User: The target is the bacteriocin immunity protein from Lactiplantibacillus fabifermentans.
Target sequence: MRSEAKGIVRALYDDLSQAPVAGTADIMEVLGKVMQRLNDPDQSEVKIINRLAGYIAFTVFTNKIRFTKTQNLLVSQLMSAADNGLYQGNYGDKSWF
The starting binder is an antibody Fv, with VH residues prefixed H: and VL residues L:, each chain numbered sequentially: VH: EVQLVESGGGLVQPGGSLRLSCAASGFDIDDYMIHWVRKAPGKGLEWVARILAQIGFIRYADSVKGRFTISADTSKNTAYLQMNSLRAEDTAVYYCSRETSRRLAGFDYWGQGTLVTVSS VL: DIQMTQSPSSLSASVGDRVTITCRASQDISKYLAWYQEKPGKAPKLLIYSATSLQSGVPSRFSGSRSGTDFTLTISSLQPEDFATYYCQQDSDFLVTFGQGTKVEIK

The predicted pose of the binder on its target:
Amino acid sequence: MRSEAKGIVRALYDDLSQAPVAGTADIMEVLGKVMQRLNDPDQSEVKIINRLAGYIAFTVFTNKIRFTKTQNLLVSQLMSAADNGLYQGNYGDKSWF
Amino acid sequence: EVQLVESGGGLVQPGGSLRLSCAASGFDIDDYMIHWVRKAPGKGLEWVARILAQIGFIRYADSVKGRFTISADTSKNTAYLQMNSLRAEDTAVYYCSRETSRRLAGFDYWGQGTLVTVSS
Amino acid sequence: DIQMTQSPSSLSASVGDRVTITCRASQDISKYLAWYQEKPGKAPKLLIYSATSLQSGVPSRFSGSRSGTDFTLTISSLQPEDFATYYCQQDSDFLVTFGQGTKVEIK
């Protein structure tokens, strides 16, 4: 389950690179930072993924992002992986990553 | 015109269940955060749950987590609140509302509310 | 959990008075605060969003301000239709919380 979240983050990053979507530049930057953080065994995967889910939701809503069908499936899987409700902090704070 | 219409409220015994509906018109619920907010007699407003249906983003207030489930059927442009294991303190008028898309800091349209009474 | 401490819980005022209601957040919430007006038997009405922005159709006598974690709703000259209950609401962390409310009554 937790290792699946890292795979989902990679897949979403790769799909957005291949099929760019307007308004997603900051999401791409954050996904790149998250992939690096998840390589560190001292980092809490649960906390990182919960924060990422909130950031994506905020950015999708504020930038009116419309993902492709494949991207929506990946994002939905990521949202399900983060369903523990552990998000803390302000929306859109990219600097946490 | 943007409208939200709640339905499904009623009288139910403690431990029972109800399903509330929020039918939206004038906008696509896939594009907006939809919220449930309640007001119990003699009390203030209490947020219950939210959904952004496009990406399956959902959050619950601690007071209802594990008992209530928010969902959406985008083909019907309708959000739902499934309420299980109801308690007397869940008695309230339940509103659905839409979050303003430009600022993420306010609910600009509200339904009329539907009354849920949990009593023996 | 972000707590919104709203004050006063009630106040009495006359038509024409300047009315000030405050909310304090338990932590930084940036500008993600809204103000609502509630009248008996009606859904809440959005007055102010993003701390200071006036919602379309709301009279200009309503204004919002922010100083750090302190937020203020001001009614510059109270009108008969303004006797109602007012709530602040934050949404900085996707777990929305409301203040306890302020009832504005006729003096």
Every structure and every binding effect discussed here is a computational inference, not a laboratory observation. The first candidate carries one mutation in CDR-L1, L:Tyr32Ile. How does it fare?

Expert: Predicted binding is essentially unchanged, so the working design stays as it is. L:Tyr32 lies against target Phe58, while L:Ile32 makes no lasting contact with the target. The tyrosine's contact there seems to add little, perhaps because other binder residues already cover Phe58.

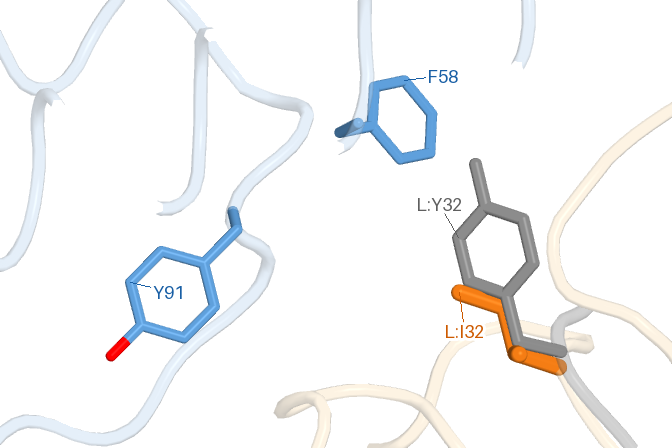
L:Tyr32Ile, with the old side chain in gray, the new one in orange and target residues Phe58 and Tyr91 in blue. Throughout, dashed lines are the polar contacts of just the one model drawn; the text follows the consensus of the predictions, so the two can differ.

User: The next candidate changes three heavy-chain loops at once: H:Asp31Ile in CDR-H1, H:Phe57Thr in CDR-H2 and H:Ser101Phe in CDR-H3. What happens?

Expert: The model gives a large predicted loss, and the working design is kept. Before the change, H:Asp31 forms a salt bridge with target Arg66, H:Phe57 rests against target Ala57 and Met79, and H:Ser101 sits at the edge of Phe61, Thr62 and Lys64. The mutant complex isn't placed reliably, so its new contacts can't be read. One plausible factor is charge: isoleucine cannot pair with Arg66 as aspartate does. The three mutations come together, so their shares remain unknown.

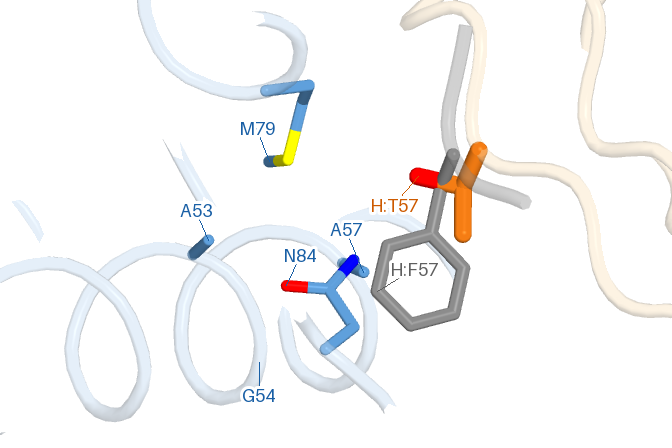
H:Phe57Thr, shown with target residues Ala53, Gly54, Ala57, Met79 and Asn84.

User: What about four mutations together: H:Arg59Pro in CDR-H2, H:Glu99Ala and H:Leu104Gln in CDR-H3, and L:Ile29Ala in CDR-L1?

Expert: This candidate is much less likely to bind, by the model, and is not carried forward. H:Leu104 touches target Phe58, Phe61 and Tyr91. H:Gln104 keeps the last two and adds a hydrogen bond to Tyr91, but loses Phe58. H:Glu99 lies along Phe61, which H:Ala99 only grazes. H:Pro59 gains contact with Asn84, H:Asp30 picks up a salt bridge with Arg66, and L:29 has no lasting contact either way. Thinner nonpolar contact around Phe58 and Phe61 may outweigh the new polar bonds, though no single mutation can be blamed.

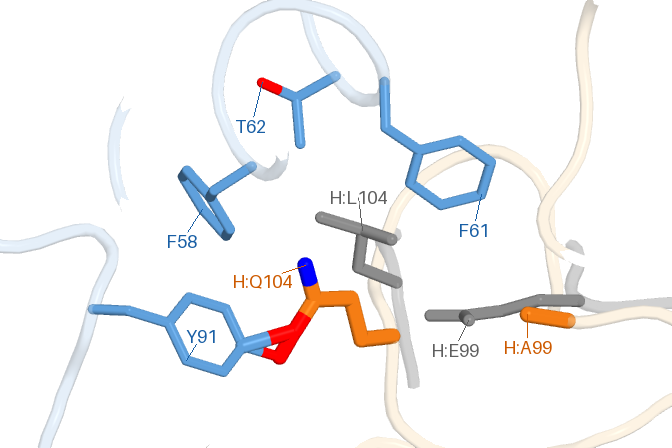
H:Leu104Gln and H:Glu99Ala beside target Phe58, Phe61, Thr62 and Tyr91.

User: Now a single mutation in CDR-H3, H:Arg103Gly. Does removing that side chain matter?

Expert: It is predicted to boost binding, and H:Gly103 joins the working design. Neither arginine nor glycine makes a lasting contact with the target, so the contacts don't explain the gain. An effect on the loop itself is possible, but nothing here shows one.

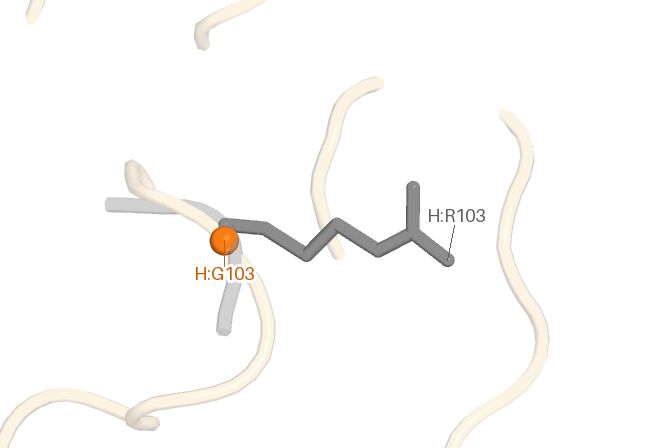
H:Arg103Gly, a position with no target residue close enough to draw.

User: With Gly103 in place, the next candidate combines H:Thr100Ile and H:Leu104Pro in CDR-H3 with L:Ser92Tyr and L:Asp93Asn in CDR-L3. What is its outcome?

Expert: The modelled interaction gets weaker, so none of the four is kept. H:Leu104 covers target Phe58, Phe61 and Tyr91, and H:Pro104 holds none of them here. Elsewhere contacts grow: L:Tyr92 reaches Gln88 and Gly89, H:Tyr32 and H:Ser101 settle against Phe61, and L:Tyr32 hydrogen-bonds to Asn90. H:Ile100 and L:Asn93 stay marginal, like the residues they replace. Losing the nonpolar contact at 104 is a reasonable suspect, but the set doesn't isolate it.

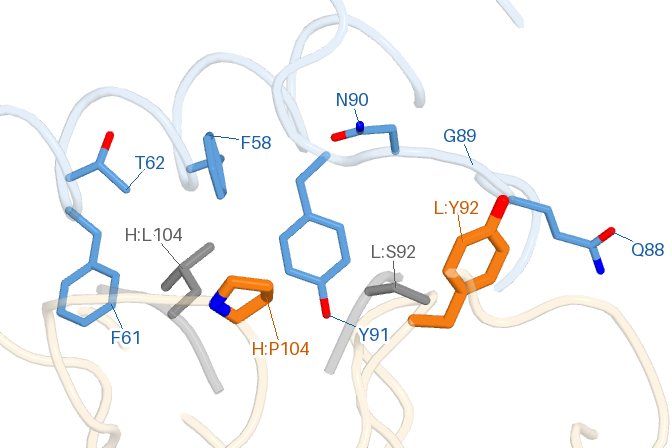
L:Ser92Tyr and H:Leu104Pro near target Phe58, Phe61, Thr62, Gln88, Gly89, Asn90 and Tyr91.

User: Another group of four: H:Asp31Gln and H:Met33Ile in CDR-H1, H:Leu104Phe in CDR-H3 and L:Ser92Phe in CDR-L3. How does that compare?

Expert: Predicted binding is sharply reduced, and the working design is again retained. H:Gln31 still lies against target Arg66, and its backbone hydrogen-bonds to Lys64, but the salt bridge made by H:Asp31 is gone. H:Ile33 keeps contact with Phe61. H:Phe104 holds only Phe58, losing Phe61 and Tyr91, while L:Phe92 gains Gly89 and Asn90. H:Phe57 also loses Met79, and L:Tyr32 loses Tyr91. Glutamine is neutral, so the missing charge pairing may contribute, alongside the other changes.

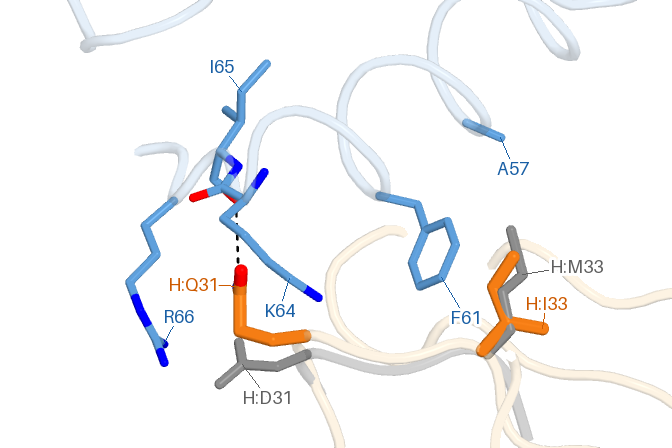
H:Asp31Gln and H:Met33Ile with target Ala57, Phe61, Lys64, Ile65 and Arg66.

User: Consider H:Gly56Asn in CDR-H2, H:Glu99Asp in CDR-H3, and L:Ser92Tyr with L:Asp93Asn in CDR-L3. What does the model say?

Expert: There is a predicted gain, and all four mutations enter the working design. L:Ser92 only skims target Asn90 and Tyr91, whereas L:Tyr92 lies against Gly89. L:Asn93 now makes firm contact with Gln88. H:Asp99 keeps the contact with Phe61 that H:Glu99 had, and H:Asn56 stays peripheral near Ser76, Met79 and Ser80. L:Tyr32 gives up Tyr91. The larger tyrosine offers more surface to the Gly89 region, which may help. The same light-chain pair also appears in the weaker candidate with H:Pro104, so its effect isn't settled.

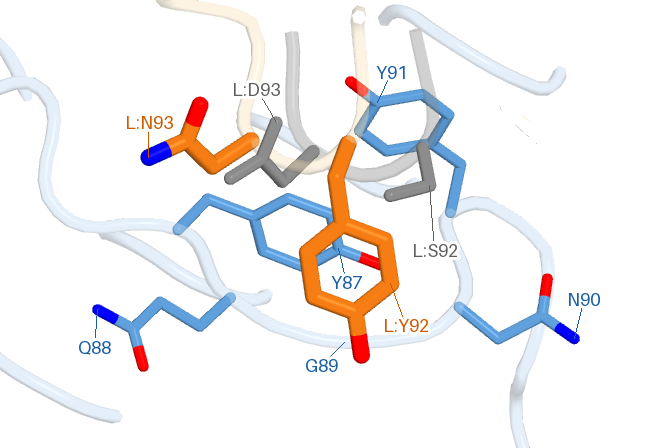
L:Ser92Tyr and L:Asp93Asn facing target Tyr87, Gln88, Gly89, Asn90 and Tyr91.

User: The next candidate has one mutation, L:Leu33Phe in CDR-L1. Is it useful?

Expert: By the model it is neither more nor less likely to bind, and it isn't adopted. Neither side chain has a lasting contact with the target. H:Leu104 loses its contact with target Phe61 in this model, yet the prediction hardly moves, so the position looks tolerant.

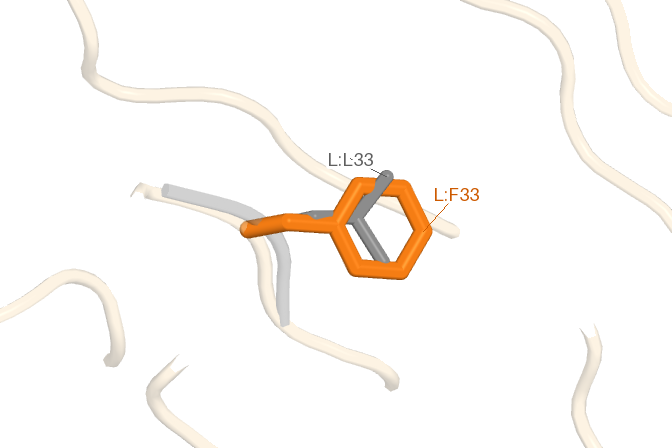
L:Leu33Phe, with no target residue near enough to draw.

User: Now H:Ile58Thr in CDR-H2 goes with H:Leu104Pro and H:Ala105Leu in CDR-H3. What happens this time?

Expert: The candidate is more likely to bind, by the model, and becomes the working design. H:Pro104 keeps the contacts with target Phe58 and Phe61 that H:Leu104 has in this background. H:Thr58 remains marginal, near Asn84 instead of Asp83, and H:Leu105, like alanine, makes no lasting contact. New hydrogen bonds appear elsewhere: H:Gln54 to Asn72, the backbone of H:Ser101 to Lys64, and the backbone of L:Tyr92 to Asn90. Those added bonds may underlie the gain, but the three mutations can't be separated. Proline at 104 evidently depends on its surroundings.

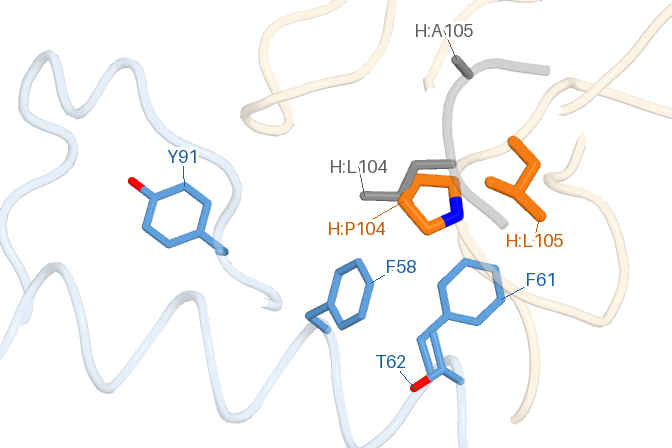
H:Leu104Pro and H:Ala105Leu around target Phe58, Phe61, Thr62 and Tyr91.

User: How about H:Gln54Leu and H:Phe57Leu in CDR-H2, H:Thr100Ala in CDR-H3 and L:Tyr92Arg in CDR-L3?

Expert: This set is predicted to diminish binding severely, and it is dropped. H:Gln54 is busy beforehand: its side chain hydrogen-bonds to Asn72 and to the backbone of target Ile65 and Phe67, and it also lies against Arg66 and Asn72. H:Phe57 covers Ala57 and Met79, H:Thr100 is near Phe61, and L:Tyr92 touches Gln88, Gly89 and Asn90, with a backbone hydrogen bond to Asn90. The mutant pose is too uncertain to interpret. Leucine's side chain cannot form the hydrogen bonds of Gln54, a likely cost among several possible ones.

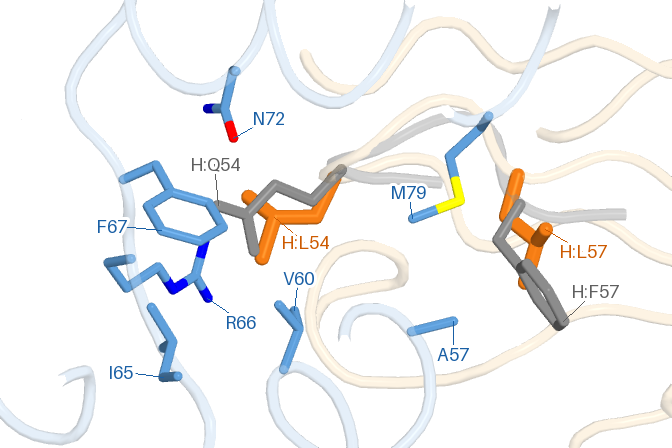
H:Gln54Leu and H:Phe57Leu with target Ala57, Val60, Ile65, Arg66, Phe67, Asn72 and Met79.

User: Next come H:Thr100Val and H:Ser101Glu in CDR-H3, plus L:Leu33Phe in CDR-L1. Any difference?

Expert: Almost none: predicted binding holds level, and the working design is left alone. The backbone hydrogen bond from H:101 to target Lys64 survives the change to glutamate. H:Val100 stays at the margin of Phe61, L:Phe33 is still out of contact, and L:Tyr32 loses Asn90. The added negative charge brings no new contact with Lys64, which fits the flat result.

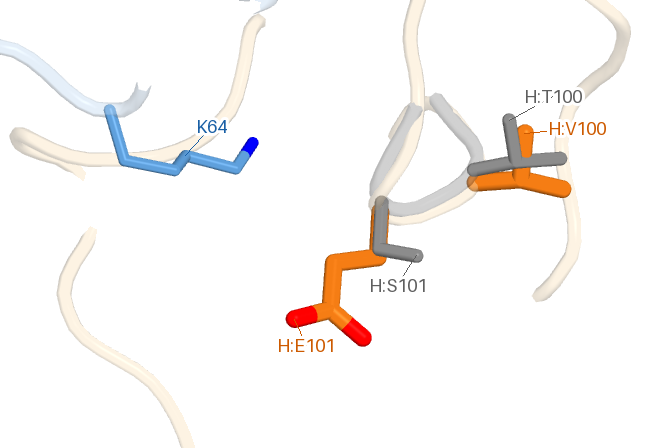
H:Ser101Glu and H:Thr100Val near target Lys64.

User: Suppose H:Thr100Val and L:Leu33Phe are paired instead with L:Asn93Arg in CDR-L3. What then?

Expert: The modelled interaction gets stronger, and these three mutations are carried forward. L:Asn93 touches target Gln88 and hydrogen-bonds to the backbone of Tyr87. L:Arg93 covers Gln88 and Gly89, hydrogen-bonds to Asn90, and makes a backbone hydrogen bond to Tyr91. H:Arg59 gains Gly85, while H:Pro104 and L:Tyr32 gain Tyr91. In exchange, L:Tyr32 loses Asn90, and L:Tyr92 loses Gly89 and its backbone bond to Asn90. The other two mutations also sit in the preceding level candidate, so the longer, polar arginine is the likelier source of the gain, though that isn't proof.

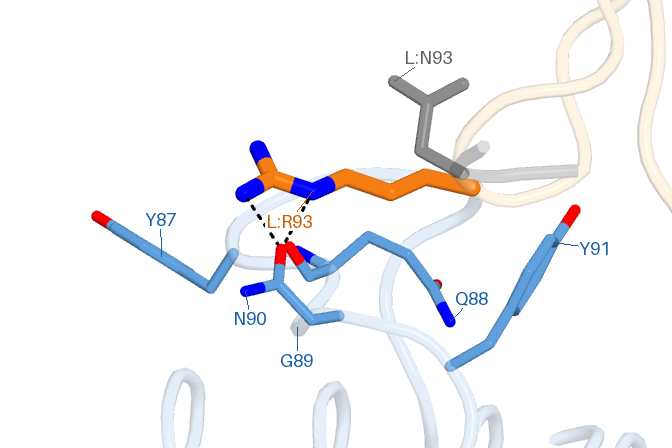
L:Asn93Arg with target Tyr87, Gln88, Gly89, Asn90 and Tyr91.

User: The following candidate takes H:Asp30Gly in CDR-H1, H:Leu52Gln and H:Arg59Tyr in CDR-H2, and H:Ser101Thr in CDR-H3. How does it do?

Expert: It brings a large predicted loss, and the working design remains in place. H:Leu52 lies against target Val60 and Phe61; H:Gln52 trades both for a hydrogen bond to the backbone of Ala57. H:Tyr59 still touches Asn84 and Gly85 but lacks the hydrogen bonds H:Arg59 makes to Asn84 and Gln88. H:Thr101 reaches Phe61 but loses the backbone bond to Lys64, and H:Gly30 leaves the edge of Arg66. H:Asp31, H:Met33 and H:Gln54 each lose a contact too, while the backbone of H:Thr58 gains a bond to Asn84. Putting a polar side chain against a nonpolar patch may be part of the cost, but four mutations share it.

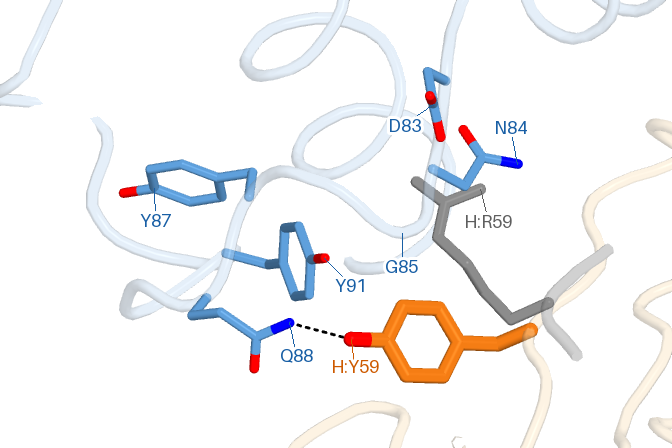
H:Arg59Tyr beside target Asp83, Asn84, Gly85, Tyr87, Gln88 and Tyr91.

User: What does H:Asp99Tyr in CDR-H3 do on its own?

Expert: Predicted binding is reduced, so H:Asp99 stays. Both aspartate and tyrosine lie against target Phe61, but with tyrosine H:Pro104 loses Phe61, H:Met33 loses Ala57, and the backbone of H:Ser101 loses its bond to Lys64. The bulkier ring may be displacing its neighbours. As the only mutation here, it accounts for the predicted drop.

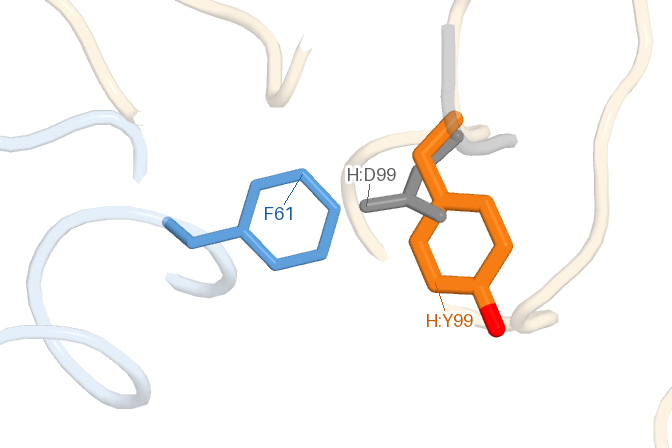
H:Asp99Tyr against target Phe61.

User: And H:Phe57Gln in CDR-H2 together with L:Asp91Glu and L:Phe94Arg in CDR-L3?

Expert: The candidate is far less likely to bind, by the model, and is rejected. H:Phe57 rests against target Ala57 and Met79. L:Asp91 hydrogen-bonds to Tyr91 through both side chain and backbone. L:Phe94 covers Gly54, Ala57, Phe58 and Tyr91, and its backbone also bonds to Tyr91. No dependable mutant pose emerges, so the new contacts are unknown. Replacing two aromatic side chains with polar ones probably suits these largely nonpolar surfaces poorly, but the contribution of L:Glu91 can't be separated.

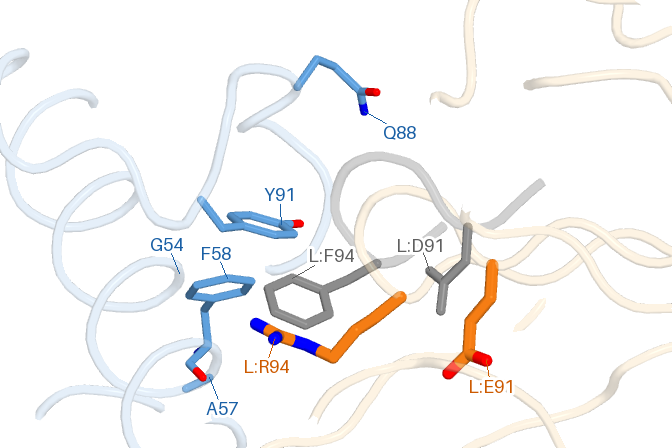
L:Phe94Arg and L:Asp91Glu near target Gly54, Ala57, Phe58, Gln88 and Tyr91.

User: Which design stands at the end, and what does this target want from a binder?

Expert: The best is the working design that gained H:Val100, L:Phe33 and L:Arg93, with a large predicted improvement over the start.
Final binder sequences: VH: EVQLVESGGGLVQPGGSLRLSCAASGFDIDDYMIHWVRKAPGKGLEWVARILAQINFTRYADSVKGRFTISADTSKNTAYLQMNSLRAEDTAVYYCSRDVSRGPLGFDYWGQGTLVTVSS VL: DIQMTQSPSSLSASVGDRVTITCRASQDISKYFAWYQEKPGKAPKLLIYSATSLQSGVPSRFSGSRSGTDFTLTISSLQPEDFATYYCQQDYRFLVTFGQGTKVEIK

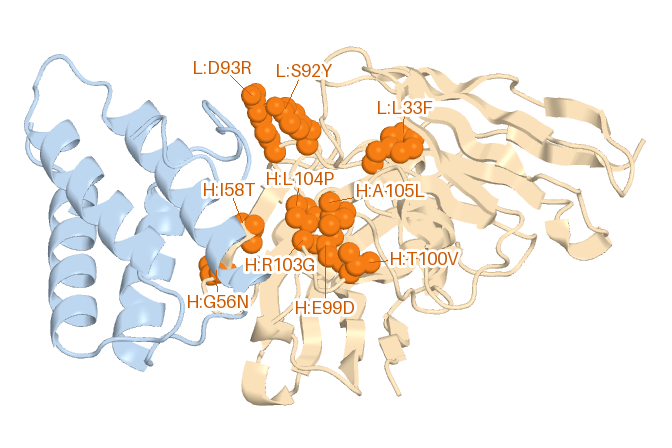
The whole final complex, with the target in pale blue, the binder in pale orange and the side chains that differ from the start as orange spheres.

The predictions favor a nonpolar core ringed by polar contacts. In the core, H:Ile55 sits among target Ala57, Val60, Phe67, Val75 and Met79, with H:Leu52, H:Met33 and H:Phe57 nearby. Keep H:57 aromatic: threonine, leucine and glutamine all appear in heavily losing sets, though never alone. L:Phe94 deserves the same caution, since its arginine replacement was tested only in company.

Around that core, keep an acid at H:31 for target Arg66, glutamine at H:54 for its hydrogen bonds, and arginine at H:59 for Asn84 and Gln88. L:Asp91 serves Tyr91, and L:Arg93 suits the polar stretch from Gln88 to Tyr91. Tyrosine at L:92 is compatible with strong predictions, but its own benefit is unproven.

In CDR-H3, a compact acid at H:99 is favored over tyrosine, the clearest single-mutation warning. Glycine at H:103 helps for reasons the contacts don't show. Proline at H:104 works only in the right surroundings, so judge it by whether Phe58 and Phe61 stay covered. Above all, avoid trading nonpolar contact for an isolated hydrogen bond, or giving up the charge facing Arg66.